User: The target is a bacterial Rieske domain-containing protein.

Target sequence: MKLHILFVISLFLMSGSCGKQNTHPVPYVPFNQSIDLNLPSYYALSGVGGFAYVIGGSRGIIVYRRSIDEFIAFDRHSPADPNAACDKPLYPDADNFLILKDSCSGATFSLYDGSPISGSQYGLMQYACNFNGNNIVTIYN

Starting minibinder: GVRKQLKKFIKHLEKIISKDSKKAERELEKIVEEVEKVEEEEEEEDEEVVERLLDELFERLQKLFARYLKAKREKKQ

Structure prediction before any mutation:
């Protein structure tokens, strides 16, 4: 029995875990945005439960204040619409702003943690947030 | 503001949770009782104190909703 036969079998066993890379459907677009909560465009972020839109990423960013000292940010590009065929990016539901809606596919997502609620295998693309403890929030990837 | 969003969120949660989860419904009722107590004391308290209390209750509602959604996803599996 030749050593190269055992080597080939071993390679097949190792490649047996070759699924898709699990690449997120939302494309990577580099950005780094700092926002000042004292500006009128961001006044909604002054209180817990507030959100605002920020320029960046693939189809814009929604920033949400989950607590006094915690912000979370997601791309508004629906993972259920990887080619951005829908005219509208994700937006909060009028009755429950913690639900983000894809108006074309009907997919829904949690604004609280980005998890999919219905109609998508993937959650939202999440971005890093750094809060200086006062008035500056930096959102980046 | 926060008070309007809080009340809309409570109404929505009452509608969907009462049909689906007794445990989550009981947790929601406790939070609603605390909101009502804060509202009863509103005219006697400093506005800043009331706002802080409502923010804390809103955080609890958000966590309740997140747990509810996680439980629903696990049941579908």
């Amino acid at each position: 029995m030749k050593l190269h036969i055992l080597f080939v079998i071993s390679l097949f066993l190792m490649s047996g875990s070759c699924g898709k890379q699990n690449t997120h459907p939302v494309p990577y677009v580099p950005f780094n945005q700092s926002i000042d909560l004292n500006l009128p465009s961001y006044y909604a972020l002054s209180g817990v439960g507030g959100f605002a839109y920020v320029i960046g990423g693939s189809r814009g960013i929604i920033v949400y204040r989950r607590s006094i000292d915690e912000f979370i940010a997601f791309d508004r590009h629906s993972p259920a619409d990887p080619n951005a065929a829908c005219d509208k990016p994700l937006y909060p539901d009028a009755d429950n702003f913690l639900i983000l809606k894809d108006s074309c596919s009907g997919a829904t997502f949690s604004l609280y943690d980005g998890s999919p609620i219905s109609g998508s295998q993937y959650g939202l693309m999440q971005y890093a947030c750094n809060f200086n403890g006062n008035n500056i929030v930096t959102i980046y990837n | 503001g926060v008070r309007k969003q809080l009340k809309k969120f409570i109404k929505h949660l009452e509608k969907i949770i009462s049909k689906d989860s007794k445990k989550a419904e009981r947790e929601l009722e406790k939070i609603v009782e605390e909101v009502e107590k804060v509202e009863e004391e509103e005219e006697e308290e400093d506005e800043e104190v009331v706002e802080r209390l409502l923010d804390e209750l809103f955080e609890r509602l958000q966590k309740l909703f997140a747990r509810y959604l996680k439980a629903k996803r696990e049941k579908k599996q």

Model: All structures and outcomes here are computed, so each verdict reflects a predicted interface score and not a measured affinity.

User: What does p.Glu43Lys do in the binder's helix 2?

Model: It ranks level with the starting design, which stays the template. Neither glutamate nor lysine makes lasting contact with the target here, which probably explains why reversing the charge matters so little.

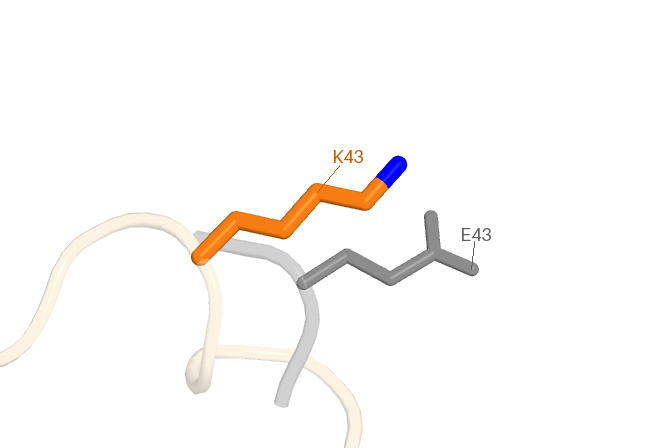
The p.Glu43Lys site has no target residue near enough to draw; close-ups show old side chains in gray, new ones in orange and target residues in blue. Each close-up shows one of several predicted models, with close polar atoms joined by dashes; the description keeps to bonds found in a majority of the models.

User: And p.Phe65Ile, in helix 3?

Model: That design is inferior by the score. The binder's Phe65 rests against the target's hydrophobic Leu98 and Ile99. Isoleucine is also hydrophobic but shorter, and may not reach as well. Its placement is too uncertain to describe new contacts.

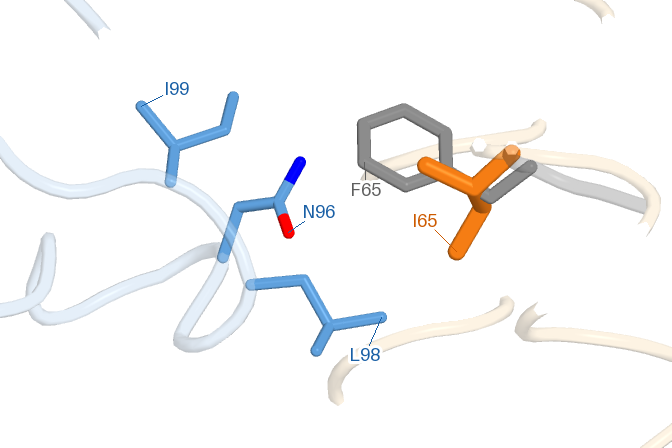
The p.Phe65Ile edit beside target Asn96, Leu98 and Ile99.

User: How about p.Asp55Asn, on the same helix?

Model: The ranking is essentially unchanged. Both side chains touch the target's Val48, suggesting that this contact needs no charge. Binder Gln5 loses target Phe97 and binder Phe9 loses target Asn96, at no evident cost.

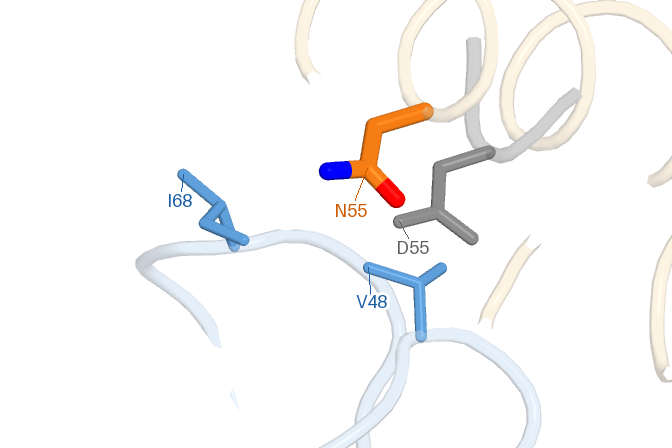
The p.Asp55Asn edit with target Val48 and Ile68.

User: What happens with p.His12Gln in helix 1?

Model: It gives a predicted gain and becomes the template. Histidine hydrogen-bonds to Asn96 in a target loop. Glutamine still touches Asn96 but also reaches Asp95 and bonds to its backbone, so a flexible amide may suit this loop better than a ring. Binder Phe9 trades Asn96 for Phe97, while binder Ile16 and Asp55 pick up target Asn96 and Ile68, respectively.

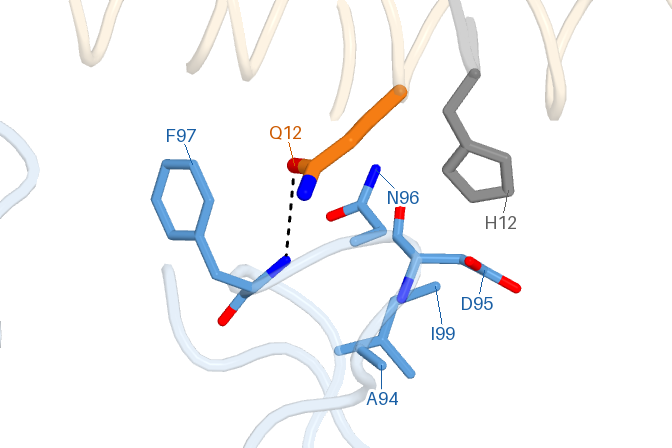
The p.His12Gln edit alongside target Asp95, Asn96 and Phe97.

User: What about p.Ala66Phe in helix 3?

Model: This ranks lower than the template. Alanine sits against the target's Tyr112. Phenylalanine keeps that contact and adds Asp113, but binder Leu69 loses target Ile117. The ring may be too bulky, placing a nonpolar surface beside an acid while disturbing a hydrophobic contact.

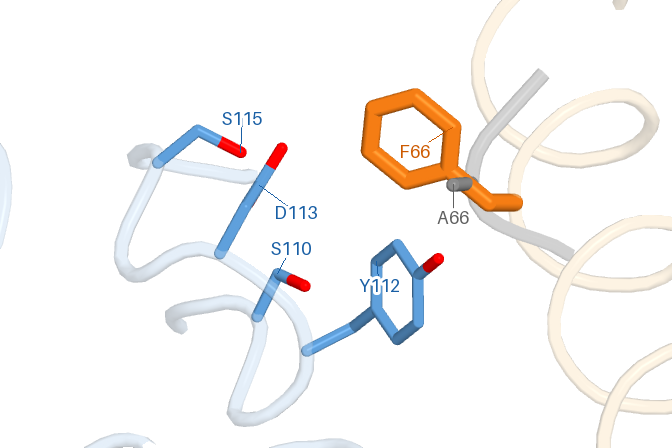
The p.Ala66Phe edit near target Tyr112 and Asp113.

User: How does p.Glu59Lys fare, also in helix 3?

Model: It brings a large predicted gain and is the new template. Either side chain lies against the target's Ser67, so the direct contact doesn't explain the result. Elsewhere, binder Val2, Gln5 and Glu51 gain target Val48, Gly49 and Ile68, respectively. A positive charge may be more welcome near the target's acidic Asp69 and Glu70, though Lys59 forms no salt bridge in this model.

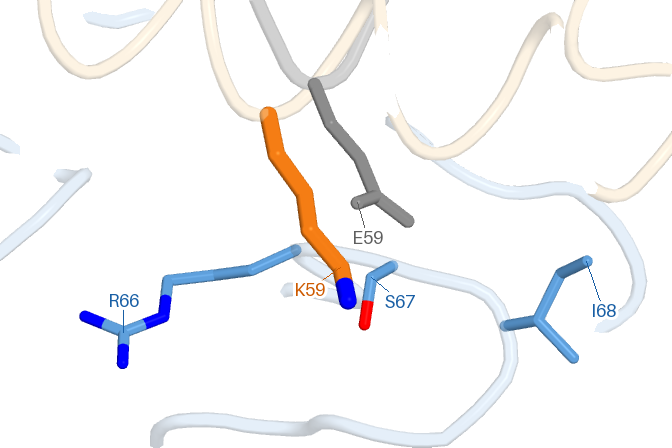
The p.Glu59Lys edit with target Arg66, Ser67 and Ile68.

User: Back at position 55, what does p.Asp55Gln do?

Model: It is far inferior by the score. In this template, binder Asp55 touches target Ser67 and Ile68 and hydrogen-bonds to the Ile68 backbone. Glutamine retains only a touch on Ile68. Binder Glu51 and Arg52 both lose that residue, and Arg52's salt bridge to target Asp69 disappears. Since asparagine was tolerated, length is a likelier problem than lost charge, although that comparison used an earlier template.

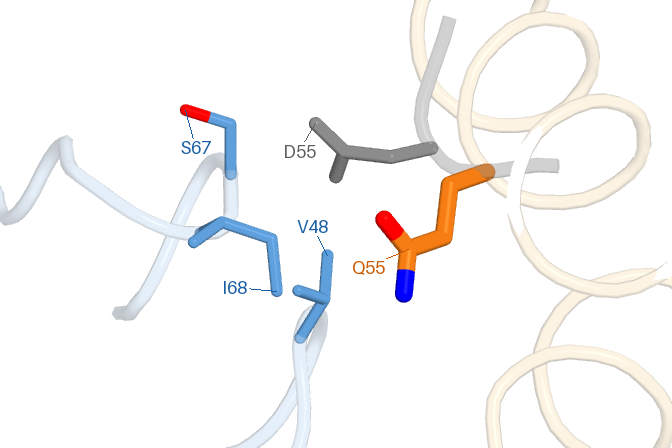
The p.Asp55Gln edit next to target Val48, Ser67 and Ile68.

User: And p.Phe9His in helix 1?

Model: The score holds about steady, so the template stays. Phenylalanine contacts the target's Phe97 and Leu98, while the smaller, more polar histidine keeps only Phe97. Binder Leu13, Gln62 and Phe65 now also meet Phe97, perhaps compensating.

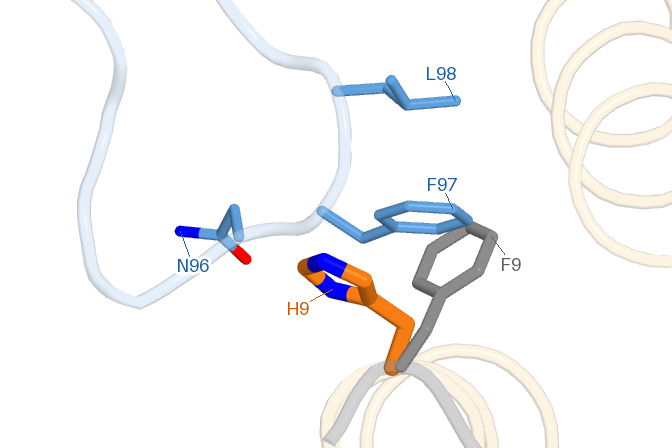
The p.Phe9His edit beside target Phe97 and Leu98.

User: What comes of p.Gln5Arg, a turn earlier?

Model: The result is a predicted loss. Binder Gln5 hydrogen-bonds to the backbone of Gly49 in a target strand. Arginine touches Val48 and Gly49 without that bond, suggesting that the shorter amide fits this exposed backbone better. Binder Phe58 also loses target Phe97, and binder Gln62 loses target Leu98.

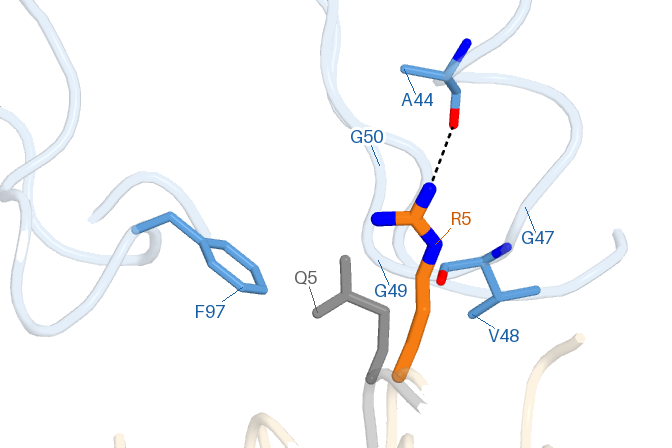
The p.Gln5Arg edit near target Val48, Gly49 and Phe97.

User: How about p.Ile16Val, further along helix 1?

Model: It ranks about the same. Both residues only graze the target's Asn96, so trimming one carbon probably removes little from the interface.

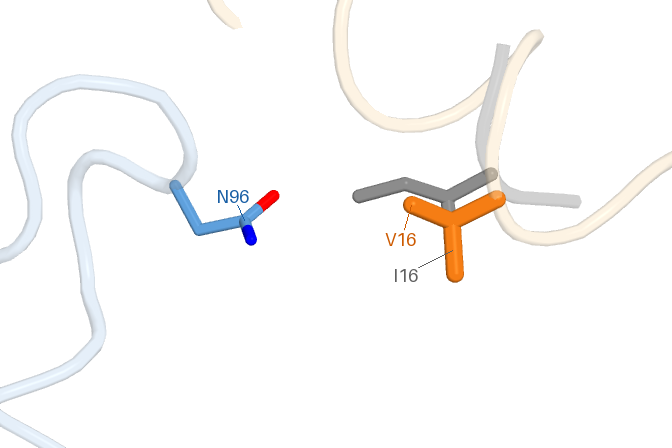
The p.Ile16Val edit with target Asn96.

User: What does p.Arg52Ile do in helix 3?

Model: By the score, it is inferior. Binder Arg52 leans on target Ile68 and forms a salt bridge with Asp69. Isoleucine, shorter and uncharged, maintains neither contact, which plausibly explains the drop. The binder's Phe58 and Gln62 again lose Phe97 and Leu98, respectively.

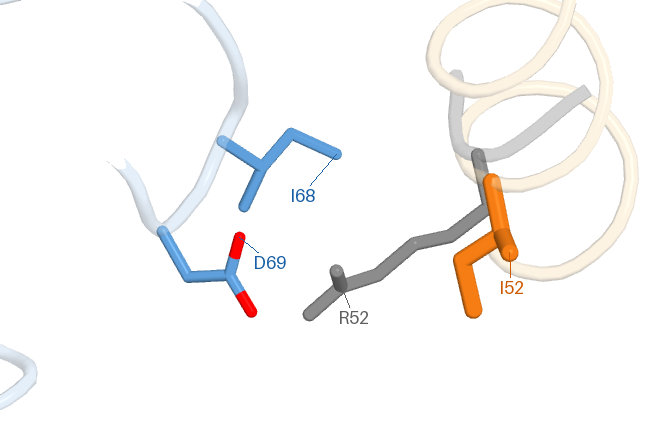
The p.Arg52Ile edit beside target Ile68 and Asp69.

User: And p.Gln12Glu in helix 1?

Model: There is no clear change in rank, and glutamine stays. Glutamate gives up the hydrogen bond to the target's Asp95 backbone and only brushes Asp95, Asn96 and Phe97. Binder Gln62 also loses target Leu98. The contacts don't explain the tie, but that hydrogen bond appears dispensable.

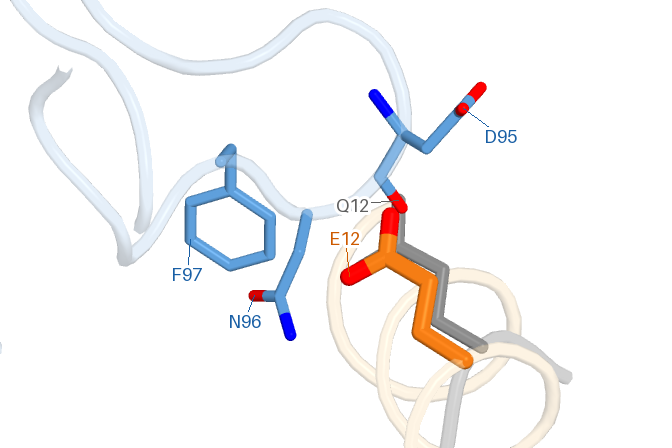
The p.Gln12Glu edit with target Asp95, Asn96 and Phe97.

User: What about p.Phe9Leu/p.Arg73Ala, in helices 1 and 3?

Model: Together they tie with the template and are not kept. Leucine preserves phenylalanine's contacts with target Phe97 and Leu98. Alanine still touches target Ile117 but loses arginine's contact and backbone hydrogen bond with Pro116. Binder Gln12 gains target Phe97, and binder Leu69 gains target Ile99. The edits could each be neutral or could offset one another.

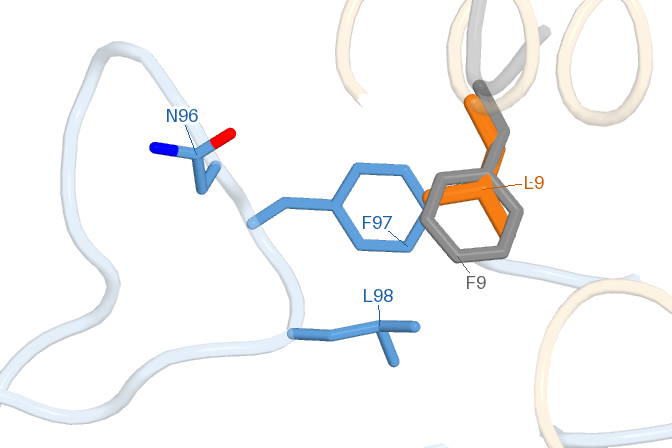
The p.Phe9Leu edit near target Phe97 and Leu98.

User: How does p.Phe9Met/p.Ile16Ser fare, with both in helix 1?

Model: This design ranks far higher and becomes the template. Methionine keeps the contacts with target Phe97 and Leu98, while serine hydrogen-bonds to Asn96, which isoleucine only grazed. Binder Lys8 gains Phe97, and binder Gln12 gains Asn96 and a bond to the Phe97 backbone. A flexible hydrophobic chain and a small hydroxyl may together fit this loop more closely, but neither edit can be credited alone. The Phe58 contact with target Phe97 and the Gln62 contact with target Leu98 vanish here too, so their loss need not lower a design's rank.

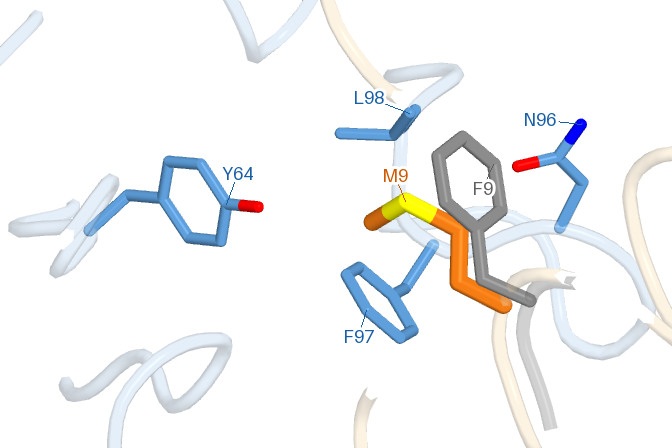
The p.Phe9Met edit with target Asn96, Phe97 and Leu98.

User: What happens with p.Phe65Asn in helix 3?

Model: It causes a large predicted loss. Phenylalanine covers target Leu98 and Ile99, whereas the small, polar asparagine only skims Asn96 and Leu98. Binder Gln5 and Gln12 lose their bonds to the target backbone, and new contacts from binder Gln62, Leu69 and Arg73 do not make up the difference. Taken with the isoleucine result, this suggests that the patch needs a large hydrophobic side chain.

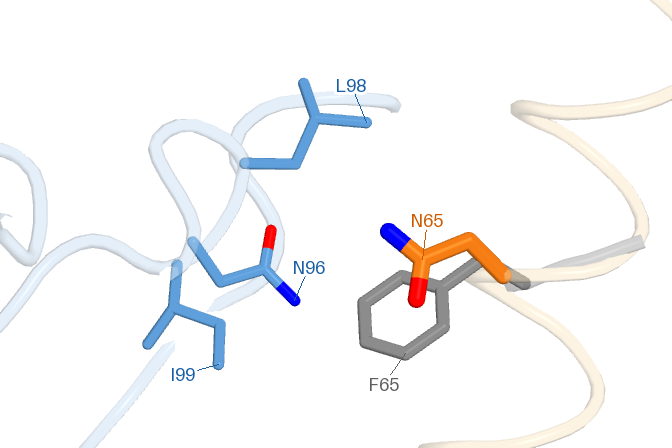
The p.Phe65Asn edit beside target Asn96, Leu98 and Ile99.

User: And p.Gln12Met/p.Ala66Leu, in helices 1 and 3?

Model: The pair ranks lower. Methionine touches target Asn96 and Phe97 but loses glutamine's Asp95 contact and its bond to the Phe97 backbone. Leucine keeps alanine's contact with target Tyr112 and adds Ser110. Binder Lys59 gains a salt bridge to target Glu70, but binder Lys8, Ser16 and Gln62 lose their hold on Phe97, Asn96 and Tyr64, respectively. Lost polarity at 12 or added bulk at 66 could be responsible, and this design cannot separate them.

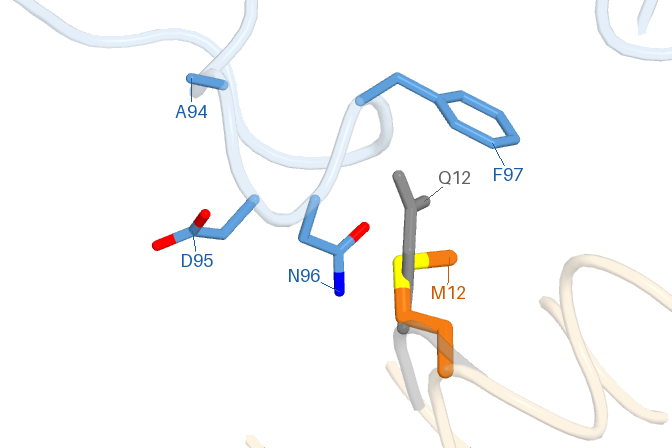
The p.Gln12Met edit alongside target Asp95, Asn96 and Phe97.

User: Which design is best overall?

Model: The template carrying p.Phe9Met/p.His12Gln/p.Ile16Ser/p.Glu59Lys is far superior to the start by the score, and its interface is confidently predicted.

Final sequence: GVRKQLKKMIKQLEKSISKDSKKAERELEKIVEEVEKVEEEEEEEDEEVVERLLDELFKRLQKLFARYLKAKREKKQ

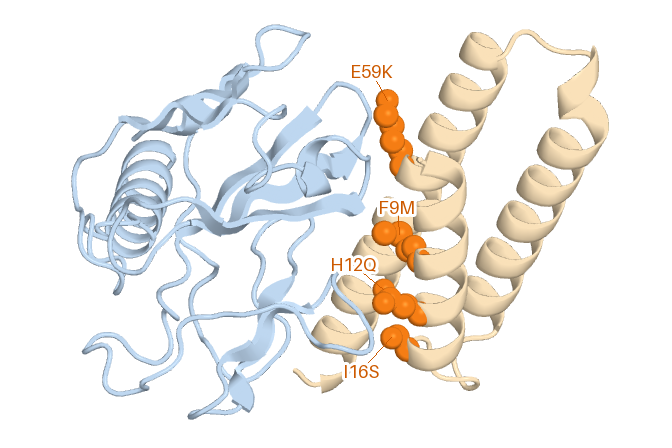
The whole final complex, with the target in pale blue, the binder in pale orange and side chains that differ from the start as orange spheres.

User: What does this target want from a binder?

Model: The predictions favor a hydrophobic center with polar contacts around it, supplied by helices 1 and 3. Binder Phe65 covers target Leu98 and Ile99, and the more tolerant position 9 meets Phe97 and Leu98. Methionine there is favored together with Ser16, which bonds to target Asn96. Glutamines at binder positions 5 and 12 suit the target backbone at Gly49 and Phe97, though glutamate at 12 was tolerated.

Along the target's Ser67 to Asp69 stretch, the predictions favor Arg52 for its salt bridge, a short polar residue such as Asp55, and lysine over glutamate at 59. Small Ala66 suits target Tyr112. Binder Phe58, Gln62 and Leu69 also line the interface but were never varied.

The changes to avoid, by these predictions, are shrinking Phe65, lengthening Asp55, putting arginine at 5, removing Arg52's reach and charge, and adding bulk at 66.